# Mutating a nanobody against 4-oxalocrotonate tautomerase

Target, 4-oxalocrotonate tautomerase from Alteromonadales: MPIQVIMSEGLVSKRSAQVLHQQLGQIFLDNHEISDNRFMLPNIVGEVVFVDRELTFSGLAVSPLVIVELRVPAFTFATEVQKKRFISEATELVLSHTHGKLSKESIWVNAVYTVDGMWGIAGQAYTNAQLQQAIVNAE

Starting nanobody, numbered sequentially rather than by an antibody scheme: QVQLQESGGGLVQAGGSLRLSCAASGNVDIDDAWGWYRQAPGKEREFVAAILSSGRTFYADSVKGRFTISRDNAKNTVYLQMNSLKPEDTAVYYCASNYGKYWGQGTQVTVSS

All structures and binding effects here were computed, not measured, and may be mistaken.

Design 1. A50L/L52S/S54R/G100D was predicted to leave the nanobody a weaker binder than the starting sequence, the first baseline. In CDR2, Leu52 had packed against the target's Glu89, Glu92 and Leu93, and Ser54 had hydrogen-bonded to Glu89. Losing those contacts may have mattered, but the variant had no reliable pose and no mutation could be singled out.

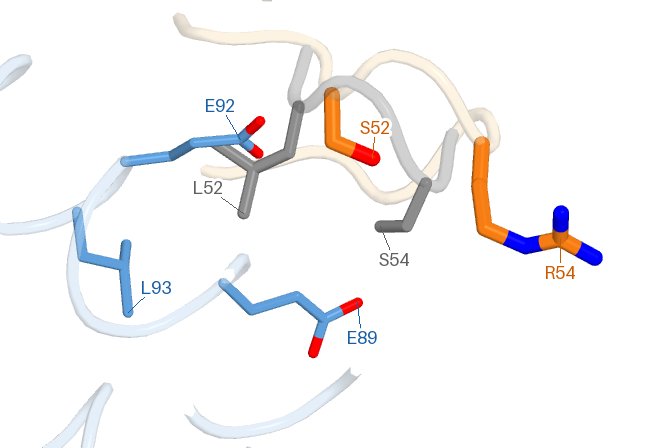
S54R and L52S overlaid on the baseline pose near target Glu89, Glu92 and Leu93, with old side chains gray, new ones orange and target residues blue. Here and below, any dashes link polar atoms that lie close in one sampled model; the description keeps to bonds found in a majority of the models.

Design 2. The R56S variant was predicted to bind more weakly than the baseline. Arg56 in CDR2 had formed salt bridges with the target's Asp30 and Glu89 and rested against Ile27. Serine, short and uncharged, probably could not replace these contacts, and the model found no convincing placement.

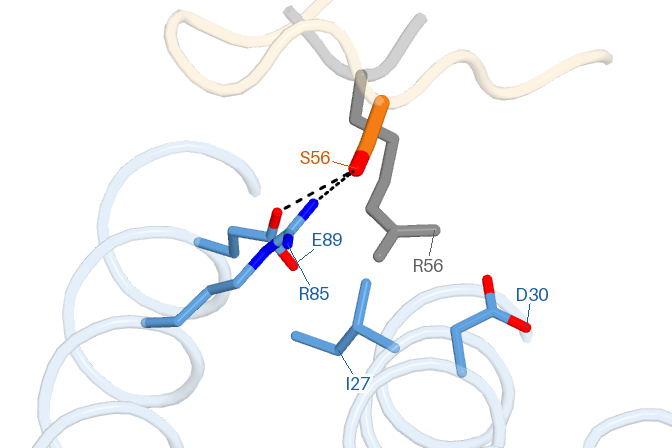
R56S with target Ile27, Asp30, Arg85 and Glu89.

Design 3. L52I/S54D/F58L/Y99W was expected to weaken binding. All four positions had touched the target, with the binder's Phe58 lying against Gln23 and Leu93. Aspartate at 54 might have repelled the target's Glu89, but the pose was too uncertain to tell.

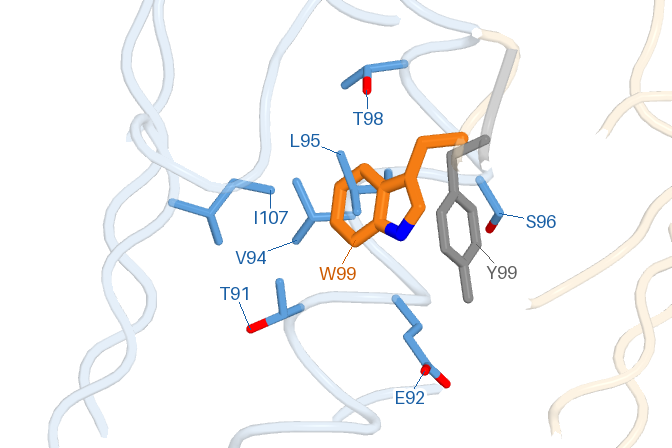
Y99W overlaid on the baseline pose near target Glu92, Leu95 and Ser96.

Design 4. Y99D made the nanobody a stronger predicted binder and became the baseline. Tyr99 in CDR3 had packed against the target's Glu92, Leu95 and Ser96 and shared a backbone hydrogen bond with its Gly100. Aspartate only grazed Leu95 and Gly100. However, the binder's Ala33 now met Glu92, while its Asn98 bonded to the Glu92 backbone and touched Ser96. Removing the bulky ring may have let these neighbors approach the helix.

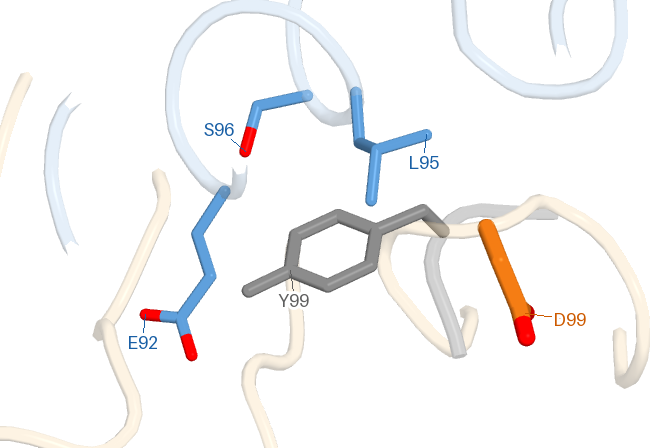
Y99D with target Glu92, Leu95 and Ser96.

Design 5. The S53T/G100M variant was predicted to bind more strongly than the baseline, and it was carried forward. Thr53 in CDR2 kept serine's backbone and side-chain hydrogen bonds to the target's Glu92. Met100 in CDR3 brushed the target's Leu95, His99 and Gly100, where glycine had grazed only the last. The binder's Asp99 gained a salt bridge to Lys104 and its Leu52 gained contact with Leu93, although Arg56 and Asn98 lost some packing.

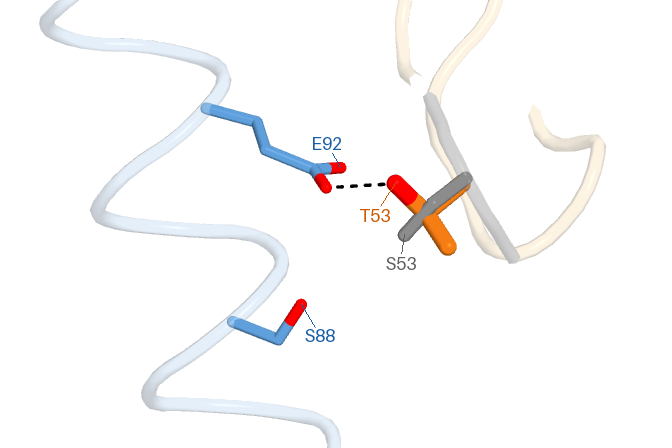
S53T with target Ser88 and Glu92.

Design 6. D29N/D31S/A33L/W34V, all in CDR1, was expected to improve binding and became the baseline. Only position 33 touched the target steadily. Alanine had packed against Glu92, whereas leucine also reached Leu95 and made a backbone hydrogen bond to Glu92. The added hydrophobic contact plausibly helped, as might removing two negative charges opposite an acidic surface, but neither was tested separately.

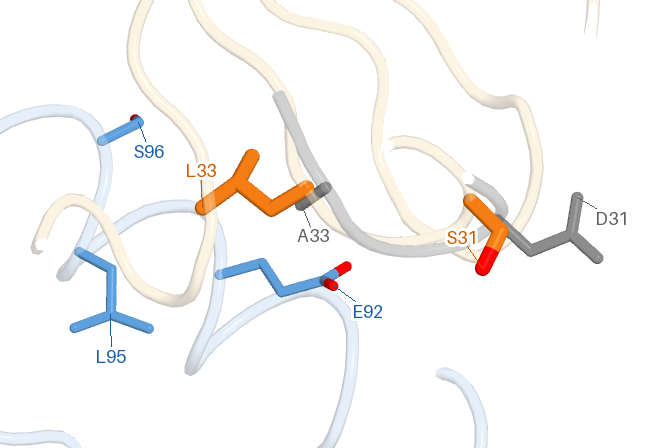
A33L and D31S with target Glu92, Leu95 and Ser96.

Design 7. D32Q/T53I/R56S/D99T left the nanobody a much weaker binder in the prediction, with no dependable pose. It removed the hydroxyl that bonded to the target's Glu92 and the charges that paired with Asp30, Glu89 and Lys104. These polar losses probably added up.

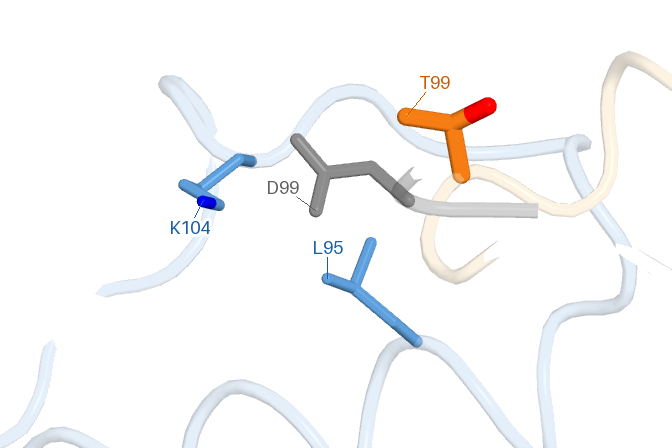
D99T overlaid on the baseline pose near target Leu95 and Lys104.

Design 8. The V28I variant showed computed binding on par with the baseline, and it was not kept. Neither side chain at this CDR1 position made steady contact with the target. A salt bridge from the binder's Asp61 to the target's Arg15 disappeared at no apparent cost.

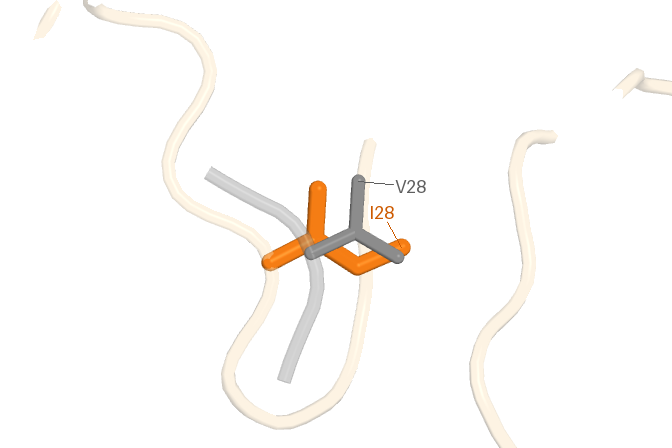
V28I, with no target residue near enough to be drawn.

Design 9. T53S was expected to leave binding about as it was, so threonine stayed. Both hydrogen bonds to the target's Glu92 survived, although the binder's Asp32 came near that like charge. Threonine's methyl group thus seemed dispensable, suggesting that the gain in design 5 owed more to Met100.

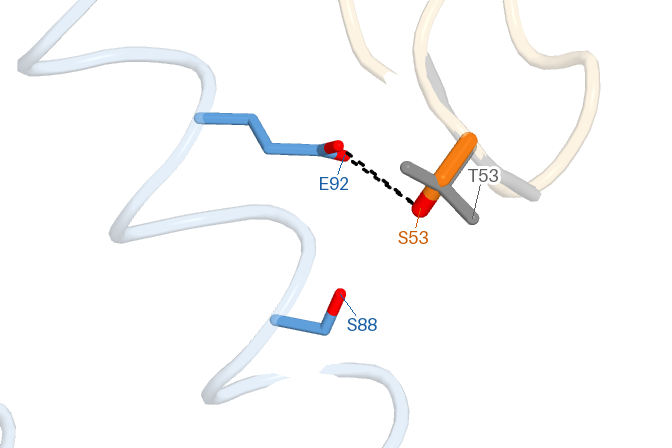
T53S with target Ser88 and Glu92.

Design 10. L33D was predicted to leave the nanobody a far weaker binder. Aspartate lost leucine's contact with the target's Leu95 and the backbone hydrogen bond to Glu92, and it placed a negative charge beside that glutamate. Repulsion and lost hydrophobic packing were the likely causes, and new framework contacts from Arg45 and Phe47 did not compensate.

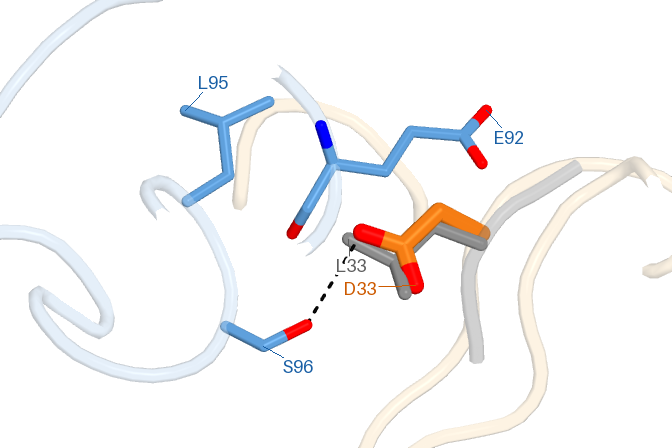
L33D with target Glu92, Leu95 and Ser96.

Design 11. The L33Y/S54R/R56T/F58V variant was predicted to bind far more weakly than the baseline. Threonine could not reproduce the salt bridges of the binder's Arg56, and valine lacked the ring that had covered the target's Gln23, Ile27 and Leu93. No trustworthy pose emerged, so each mutation's share remained unknown.

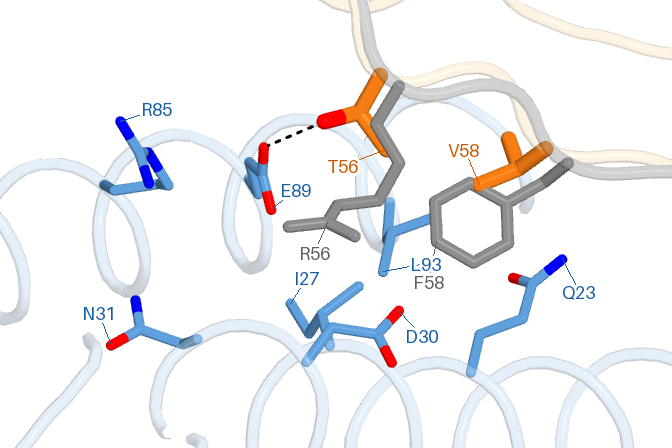
R56T and F58V with target Gln23, Ile27, Asp30, Glu89 and Leu93.

Design 12. L33E/T53S/F58Y/D99N was expected to weaken binding greatly, and the complex could not be modelled with confidence. T53S alone had been neutral, which pointed to the other mutations. They introduced an acid near the target's Glu92, added a hydroxyl to the ring facing Ile27 and Leu93, and removed the charge paired with Lys104.

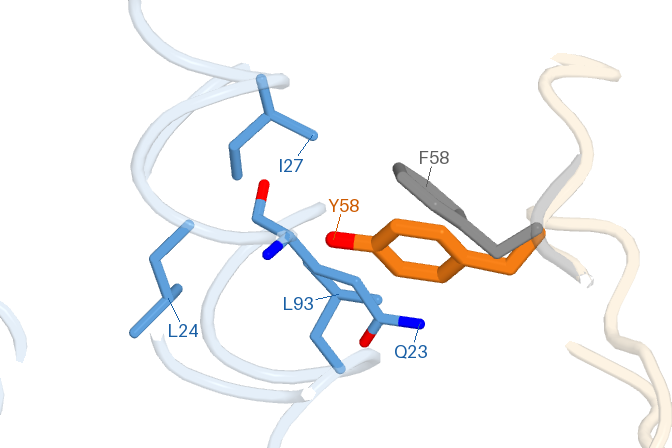
F58Y overlaid on the baseline pose near target Gln23, Leu24, Ile27 and Leu93.

Design 13. S54N made the nanobody a stronger predicted binder and became the baseline. Asparagine kept serine's hydrogen bond to the target's Glu89, although both it and Arg56 stopped packing against that residue. The framework residue Phe47 gained contact with the target's Ser96. The amide may have offered better bonding geometry, but the contacts did not clearly explain the gain.

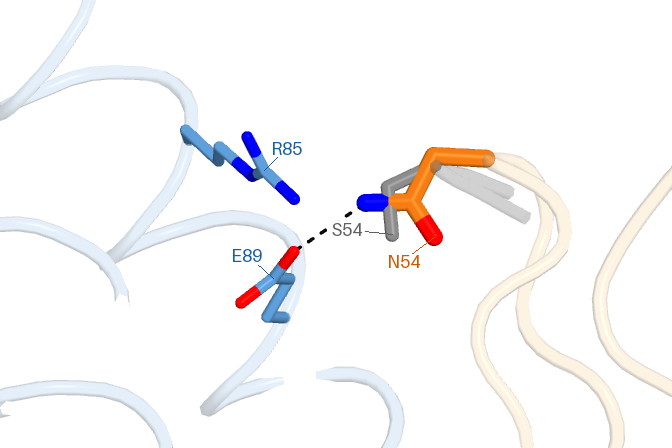
S54N with target Arg85 and Glu89.

Design 14. The F58V variant showed much weaker modelled binding than the baseline. Phenylalanine had spanned the target's Gln23, Ile27 and Leu93, whereas valine reached only Leu93. Hydrophobicity alone seemed insufficient without the reach of the ring.

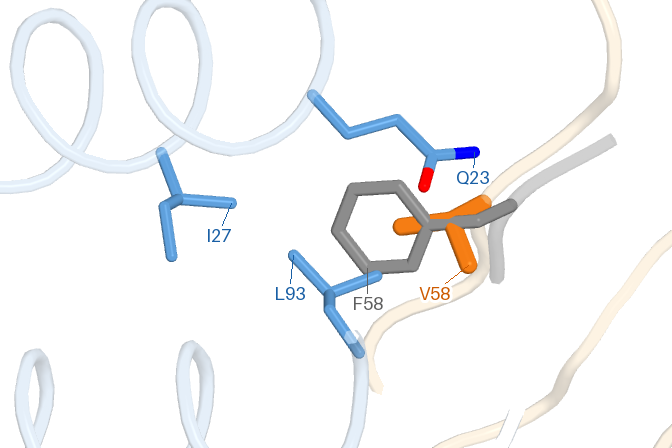
F58V with target Gln23, Ile27 and Leu93.

Design 15. R56H was expected to weaken binding sharply. The binder adopted a different pose, in which histidine packed against the target's Ile27, Asp30 and Glu89 but offered the two acids hydrogen bonds in place of salt bridges. Like serine, the mostly neutral histidine probably lacked the charge this site favored, even though arginine had sat close to the target's Arg85.

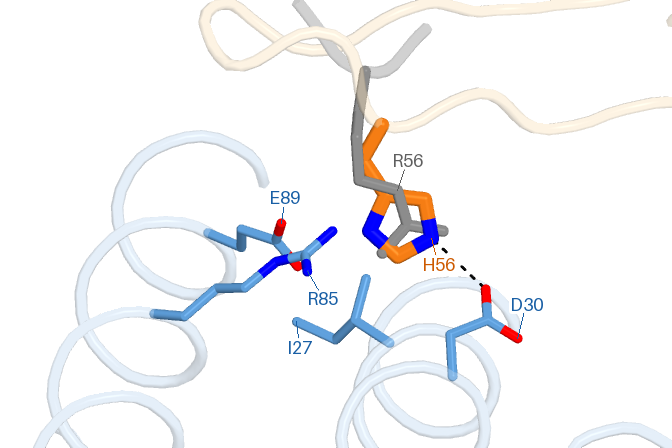
R56H with target Ile27, Asp30, Arg85 and Glu89.

Design 16. V28I/G55D/F58N/N98G left the nanobody a far weaker predicted binder, with an unresolved pose. Of these positions, only Phe58 had steadily touched the target in the baseline. Replacing its ring with a small polar group was a likely cause, although exchanging glycines could also have disturbed the loops.

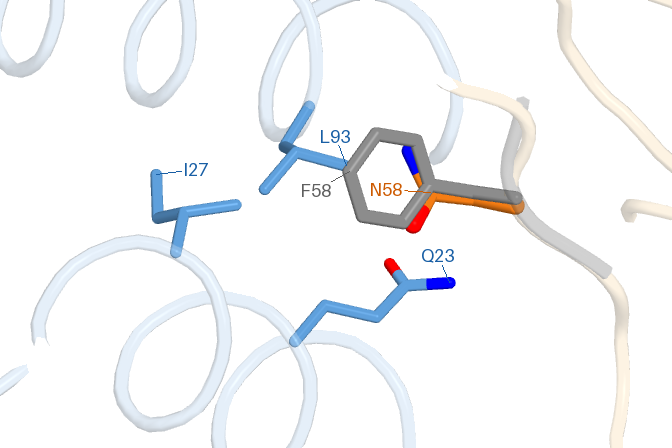
F58N with target Gln23, Ile27 and Leu93.

The best overall was design 13, which carried D29N/D31S/A33L/W34V/S53T/S54N/Y99D/G100M. It had a confidently modelled interface and was predicted to bind far better than the starting nanobody.

Final sequence: QVQLQESGGGLVQAGGSLRLSCAASGNVNISDLVGWYRQAPGKEREFVAAILTNGRTFYADSVKGRFTISRDNAKNTVYLQMNSLKPEDTAVYYCASNDMKYWGQGTQVTVSS

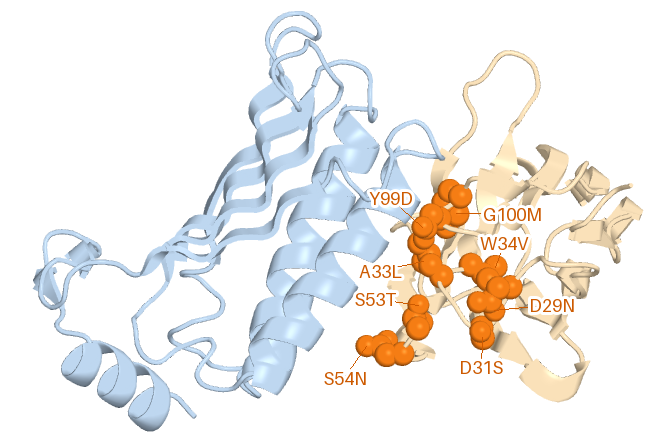
The final complex, with the target pale blue, the binder pale orange and the mutated side chains as orange spheres.

The predictions favored a binder that covered the target helix from Glu89 to His97 and its neighbor bearing Gln23, Ile27 and Asp30. The clearest preferences were for arginine at binder position 56, bridging Asp30 and Glu89, and phenylalanine at 58, across Gln23, Ile27 and Leu93. Leucine suited position 33, beside Leu95, while serine or threonine at 53 and asparagine at 54 supplied hydrogen bonds to Glu92 and Glu89. Aspartate was preferred to tyrosine at 99 and came to pair with the target's Lys104. The binder's Leu52, Met100, Tyr37, Phe47 and Trp103 added packing, though none was tested alone. The changes to avoid, by these predictions, were an acid at 33, a smaller side chain at 58 and loss of the positive charge at 56.